# A nanobody against a DNA primase

A tryptophan, with an arginine beside it and a phenylalanine nearby, marks a largely helical site on DNA primase from Hyphomicrobiales. Here a nanobody directed at that site is mutated step by step. All structures and effects on binding come from computation, not from experiment.

Target sequence, possibly a single domain: MKRRRINFERVASAALAAAPSIVSRWLPDGRREGVEWVARNPKRGDRRHGSLKINLSTGKWADFATGDGGRDLVALAAFLFDLKQPEAAEKVAGMLGVMAYDD

Starting nanobody: QVQLQESGGGLVQPGSSLRLSCAASGFTFSVYTMHWVRQAPGKGPEWVSSISASGRTINYATSVKGRFSISRDNPSKTLYLQMNSLRPEDSAVYYCAREDMLGLNPYSISELYRGQGTQVTVSS

Modelled complex:
């Protein structure tokens, strides 16, 4: 059997198109500040200020307290939910109803 | 392996209170929205309450609002449900449930990962 390839770009693009809905679901204690979603990092005991920022126009994100970051919402899912990149892409694709694999 | 273990159920009179607990293991408890779901005999499951990862966002079903209080303690990986002013219609098996944060429908009970449950019986 041929190994199927994940189309990471398609999944990331679909996630970006739904970014406000996605970040509201994953980080409901955050708030929108301009083009960014600003939240506490739930993997840390962040107390006062949201160190985790997600750019809703690009999908890039970073935790300015730790230096963790990623280039898209698939990477954010992998970070938040302790998944490897392929697993995160498959699950995000399923969540969005898009095909994860190339034919 | 993900495990959720509920406790604290029992047989009580109407108007009584109970506190349910749920011990979680096998996953990073602090990043997941958690739920309570209940199921009475011969009926479908009913969503009761949810609490966000940090504990800041809390929701209740209208049938329990004002009587039930959900809380969590992330260091001890424990979810709680304080049930006050219990009524006979609250009788059910109560399940602790972890939200599938990547599920298609976050309010679908079929997409929740739930424990074995604890029986609550309210009887005069």
């Amino acid at each position: 059997m041929k190994r199927r390839r994940i189309n990471f770009e398609r999944v990331a693009s679909a996630a970006l198109a739904a970014a406000p809905s996605i970040v509201s679901r994953w980080l409901p204690d955050g708030r929108r500040e301009g083009v960014e979603w600003v939240a506490r990092n739930p993997k840390r005991g962040d107390r006062r200020h949201g160190s985790l920022k997600i750019n809703l126009s690009t999908g890039k994100w970073a935790d300015f307290a730790t230096g963790d970051g990623g280039r898209d919402l698939v990477a954010l899912a992998a970070f938040l939910f302790d998944l490897k990149q392929p697993e995160a892409a498959e699950k995000v694709a399923g969540m969005l109803g898009v095909m994860a694999y190339d034919d | 392996q993900v495990q959720l273990q509920e406790s604290g159920g029992g047989l009580v009179q109407p108007g009584s209170s109970l506190r349910l607990s749920c011990a979680a293991s096998g996953f990073t408890f602090s990043v997941y929205t958690m739920h309570w779901v209940r199921q009475a005999p011969g009926k479908g499951p009913e969503w009761v309450s949810s609490i966000s990862a940090s504990g800041r966002t809390i929701n209740y079903a209208t049938s329990v609002k004002g009587r039930f209080s959900i809380s969590r303690d992330n260091p001890s990986k424990t979810l709680y449900l304080q049930m006050n002013s219990l009524r006979p219609e609250d009788s059910a098996v109560y399940y602790c449930a972890r939200e599938d944060m990547l599920g298609l429908n976050p309010y679908s009970i079929s997409e929740l990962y739930r424990g074995q449950g604890t029986q609550v019986t309210v009887s005069s």

Numbering is sequential along each chain and follows no antibody scheme. Mutations are always in the binder, and each step is made from and compared with the reference, the best design so far.

## CDR3 and its neighbouring loops

What happens when Thr28Trp in CDR1 is paired with Met101Phe in CDR3?

Predicted binding is far weaker. In the reference, Thr28 hydrogen-bonds to target Asp82, while Met101 rests against target Phe81 and makes a backbone hydrogen bond to target Trp26. The variant cannot be placed reliably, and neither mutation can be singled out.

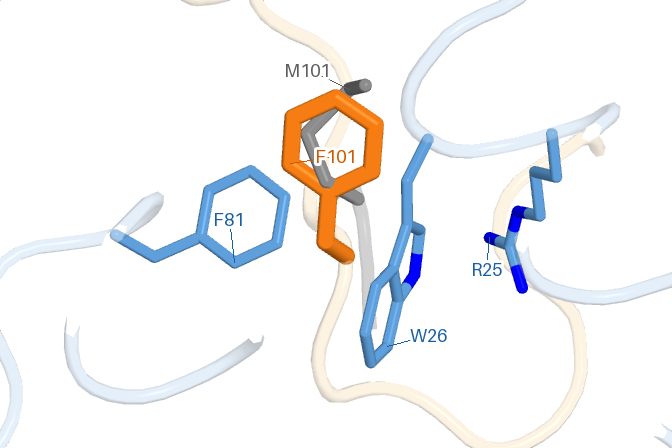
Met101Phe, overlaid on the reference pose near target Arg25, Trp26 and Phe81, with the old side chain gray, the new one orange and target residues blue. Only one of the repeated predictions is pictured each time, with dashes for its possible hydrogen bonds; the text counts only contacts that most of the models share.

How do Arg56Ser in CDR2 and Leu102Phe in CDR3 fare together?

They are predicted to be very damaging. Arg56 originally lies against target Asp29, close to the like-charged target Arg40, and Leu102 meets target Trp26, Phe81 and Lys91. With no dependable pose for the variant, the cause stays open.

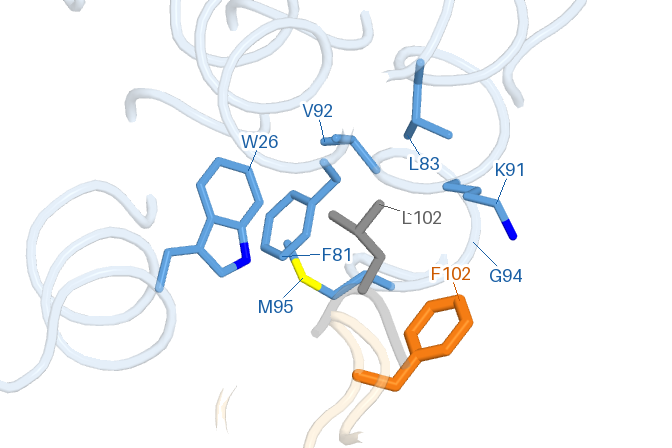
Leu102Phe among target Trp26, Phe81, Leu83, Lys91 and Met95.

What follows from Glu99Trp with Pro106Asp, both in CDR3?

The pair is expected to reduce affinity greatly. Both original residues meet target Arg25, Glu99 through a salt bridge. Tryptophan cannot supply that charge, a plausible cause, although the variant's placement is uncertain and neither mutation is isolated.

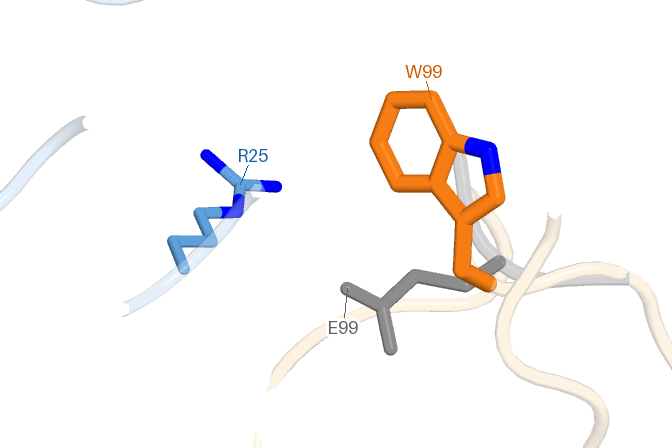
Glu99Trp, overlaid on the reference pose beside target Arg25.

What about Ala53Ser in CDR2 with Asn105Glu in CDR3?

This pair is predicted to be advantageous and enters the reference. Neither original residue has a lasting target contact. Afterwards Ser53 only grazes target Pro42 and Glu105 has no steady partner, so the contacts leave the gain unexplained.

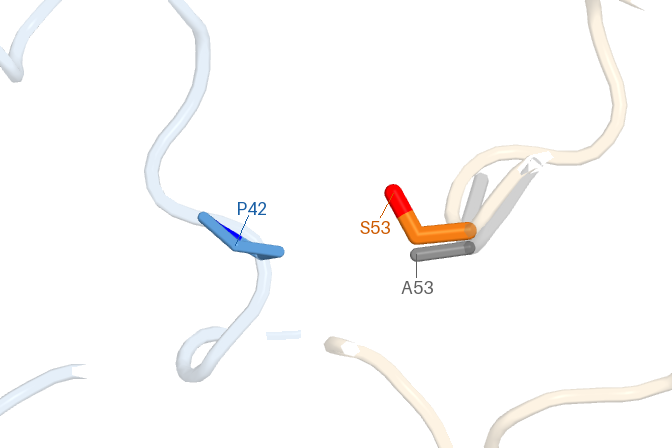
Ala53Ser near target Pro42.

## Around target Arg25, Trp26 and Phe81

What does Met101Tyr do alone?

It is predicted to diminish binding sharply. Methionine's flexible chain lies against target Arg25 and Phe81, whereas the tyrosine variant finds no trustworthy pose. A rigid ring may be too bulky here, which would also fit the earlier phenylalanine result.

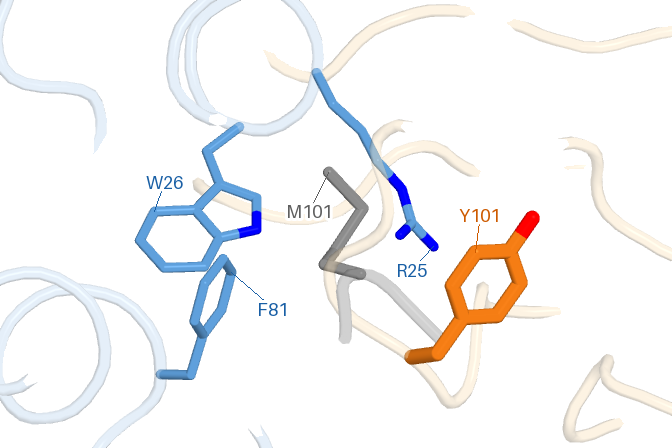
Met101Tyr, overlaid on the reference pose near target Arg25, Trp26 and Phe81.

How does Pro106Ile compare with the reference?

Predicted binding is much weaker. Proline leans on target Arg25, and the isoleucine variant has no reliable placement. Its branched, nonpolar side chain may suit this part of the loop poorly, but no contacts confirm that.

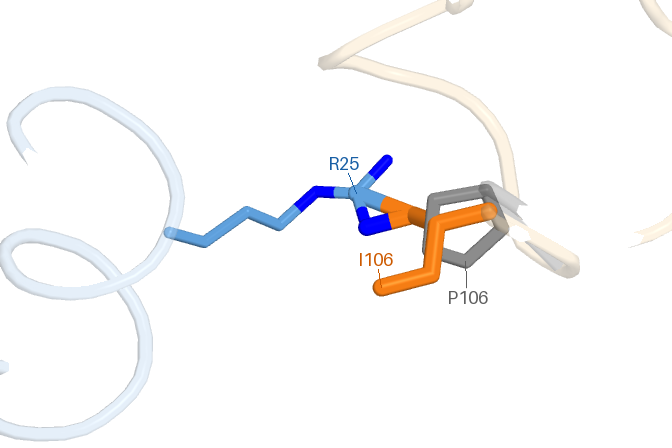
Pro106Ile beside target Arg25.

What comes of Gly103Arg and Tyr107Ser in CDR3?

They are predicted to boost binding, and both are carried forward. Position 103 keeps its backbone hydrogen bond to target Arg25, and position 107 has no steady contact before or after. Binder Ser54 loses its bond to target Asp29 and binder Pro106 eases away from target Arg25, so the contacts do not account for the improvement.

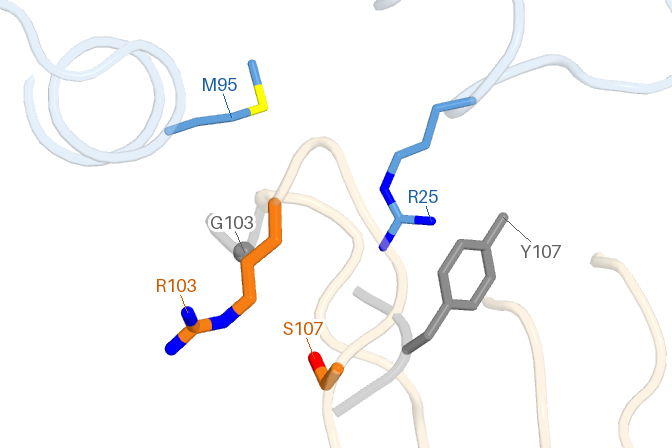
Gly103Arg and Tyr107Ser with target Arg25 and Met95.

What is the effect of Tyr32Leu in CDR1 plus Met101Trp?

The combination is predicted to be highly damaging. Leu32 hardly reaches target Phe81, on which Tyr32 rested. Trp101 spreads across target Trp26, Ala77, Phe81, Leu83 and Lys91, but binder Leu102 loses its hold on Trp26 and Phe81. Although CDR2 gains hydrogen bonds to target Asp29, the displaced leucine, the missing tyrosine or both may cost more.

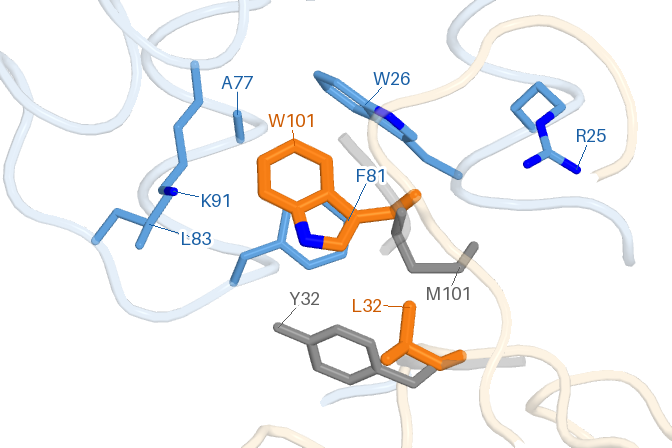
Met101Trp and Tyr32Leu near target Trp26, Ala77, Phe81, Leu83 and Lys91.

How does Leu102Phe fare by itself?

It is expected to enhance affinity and joins the reference. The ring keeps leucine's contacts with target Trp26, Phe81 and Lys91 and adds Ala77, Leu83 and Met95, probably filling this hydrophobic pocket more completely. CDR2 also gains contacts with target Asp29. The earlier loss in combination may therefore reflect Arg56Ser or the different reference.

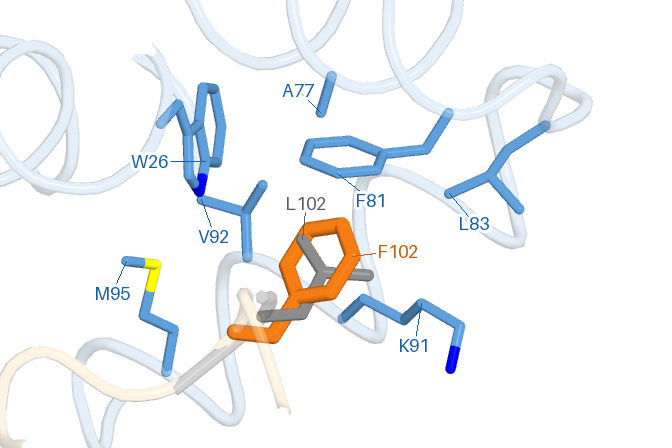
Leu102Phe among target Trp26, Ala77, Phe81, Leu83, Lys91 and Met95.

What does Arg103Tyr change?

Predicted binding is weaker. The backbone hydrogen bond to target Arg25 survives, so the contacts offer no reason for the preference for arginine.

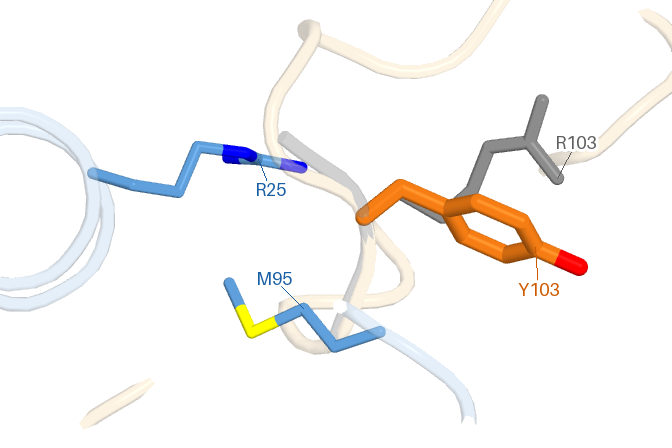
Arg103Tyr near target Arg25 and Met95.

## The polar rim and CDR1

What happens with Thr28Arg in CDR1 and Ser52Ile in CDR2?

They are predicted to be tolerated, with no clear gain, so the reference stays. Arg28 replaces a hydrogen bond to target Asp82 with a salt bridge, but approaches the positive target Lys43. Ile52 trades a hydrogen bond to target Asp29 for packing against Pro28 and Asp29, and binder Thr57 loses its bond there too. Gains and losses may cancel.

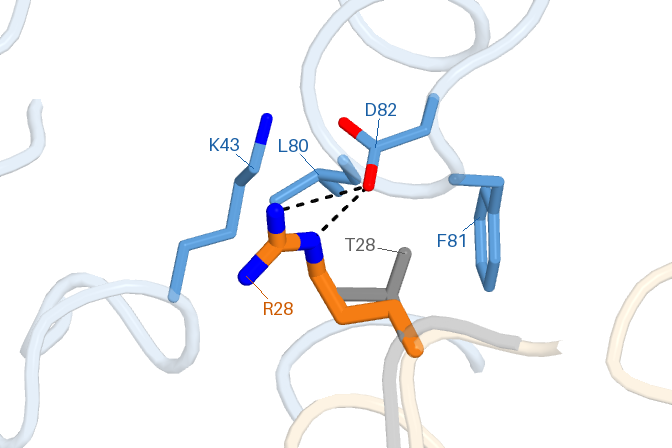
Thr28Arg near target Lys43, Leu80, Phe81 and Asp82.

What does Pro106Asp do on its own?

Predicted binding is about the same, and the mutation is not kept. Proline now only brushes target Arg25, whereas aspartate forms a salt bridge with it. The cost of stripping water from the charges may offset their attraction.

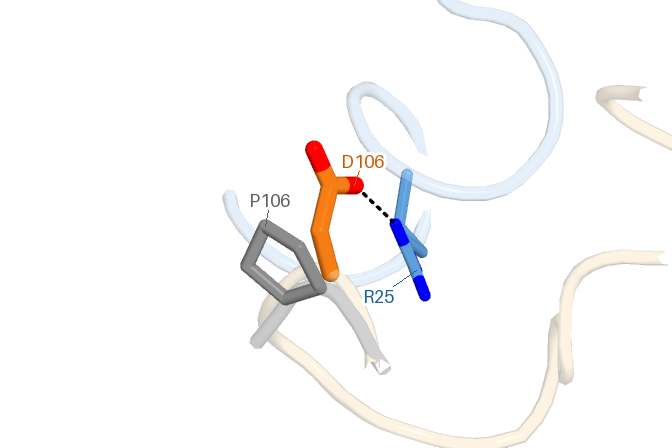
Pro106Asp beside target Arg25.

How do Val31Pro in CDR1 and Arg56Asn fare?

Expected affinity hardly moves, and the reference stands. Pro31 keeps valine's contacts with target Leu80 and Phe81 but misses Pro42. Asn56 still meets target Asp29, without putting a positive charge near target Arg40.

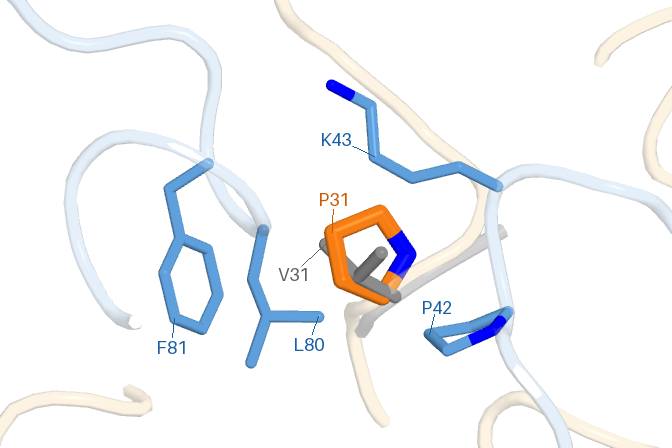
Val31Pro near target Pro42, Lys43, Leu80 and Phe81.

What if Val31Gly removes that side chain?

This is predicted to be tolerated, though it is not adopted. Glycine loses target Pro42 and only skims Leu80 and Phe81, and binder Ser30 loses its bond to the Pro42 backbone. New contacts from binder Thr28 to target Phe81 may compensate.

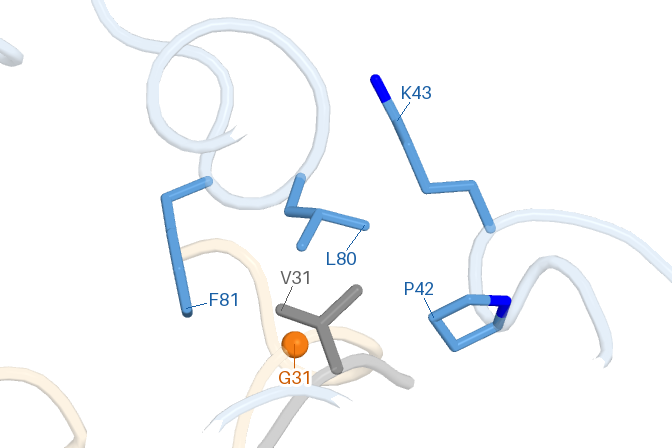
Val31Gly near target Pro42, Lys43, Leu80 and Phe81.

## Partners of target Arg25 and Asp29

What is the result of Glu99Tyr?

It is expected to reduce affinity severely. The salt bridge to target Arg25 gives way to a glancing contact, and binder Glu105 loses the backbone hydrogen bond it now makes to that arginine. Together with the earlier tryptophan variant, this suggests that position 99 needs its negative charge or cannot house a large ring.

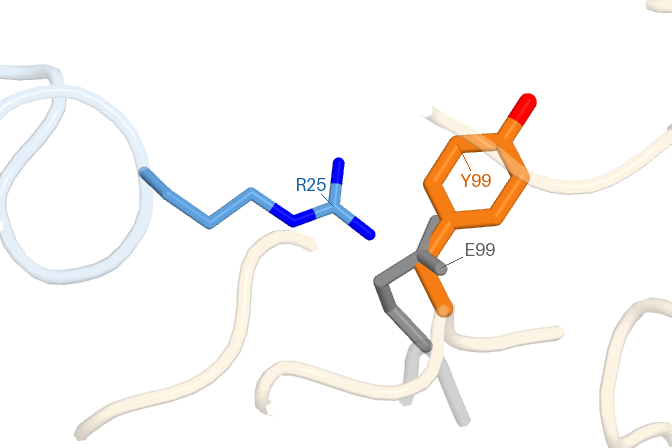
Glu99Tyr beside target Arg25.

What about Tyr32Asp in CDR1 with Thr57Arg in CDR2?

They are predicted to diminish binding. Asp32 gives up tyrosine's contact with target Phe81. Arg57 turns a hydrogen bond to target Asp29 into a salt bridge and bonds to the backbone of target Pro28, while binder Ser52 loses its bond to Asp29. Both steps that remove Tyr32 do poorly, suggesting that its ring matters, though neither isolates it.

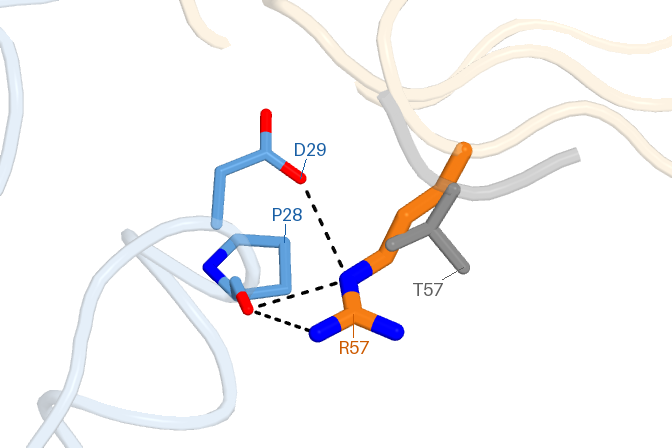
Thr57Arg near target Pro28 and Asp29.

## The hydrophobic flanks

How do Val31Met and Thr57His compare with the reference?

Predicted binding is essentially unchanged, and neither is kept. Met31 retains valine's contacts and reaches target Trp26, while binder Met101 shifts its packing from Trp26 to target Arg25. His57 and binder Ser52 make no hydrogen bond to target Asp29, so added packing may balance lost polar contacts.

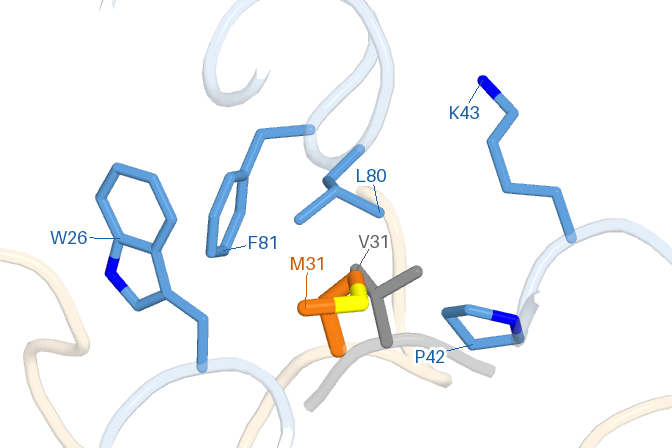
Val31Met near target Trp26, Pro42, Leu80 and Phe81.

What does Leu104Tyr do in CDR3?

It is predicted to be damaging. Tyrosine covers the same target residues as leucine, Ser21, Ile22, Met95 and Leu96, but binder Glu105 loses its backbone bond to target Arg25. The larger side chain may nudge the loop out of position.

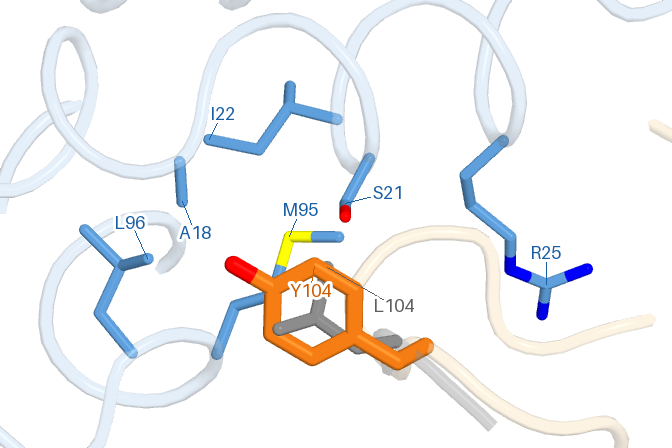
Leu104Tyr among target Ser21, Ile22, Arg25, Met95 and Leu96.

## The whole interface

The best design carries Ala53Ser, Leu102Phe, Gly103Arg, Asn105Glu and Tyr107Ser. Its predicted binding is far stronger than that of the start, and its interface is modelled with confidence.

Final nanobody: QVQLQESGGGLVQPGSSLRLSCAASGFTFSVYTMHWVRQAPGKGPEWVSSISSSGRTINYATSVKGRFSISRDNPSKTLYLQMNSLRPEDSAVYYCAREDMFRLEPSSISELYRGQGTQVTVSS

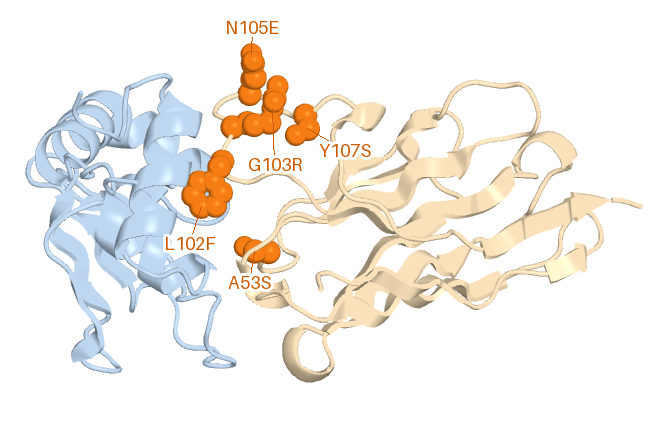
The final complex, with the target pale blue, the binder pale orange and side chains that differ from the start as orange spheres.

The predictions favor an interface carried by CDR3: phenylalanine at 102 in the pocket by target Trp26 and Phe81, flexible methionine at 101, and leucine at 104 against target Ile22 and Met95. Target Arg25 is held by acidic binder Glu99 and by backbone hydrogen bonds from binder positions 100, 103 and 105. Arginine is favored over tyrosine at 103, and binder Tyr32 is probably worth keeping against target Phe81.

The rim appears more forgiving. Binder position 31 accepts very different side chains, and new salt bridges from 28, 57 or 106 bring no net predicted gain in the variants tried. The predictions argue against aromatic rings at binder positions 99 and 101, tyrosine at 104 and isoleucine at 106.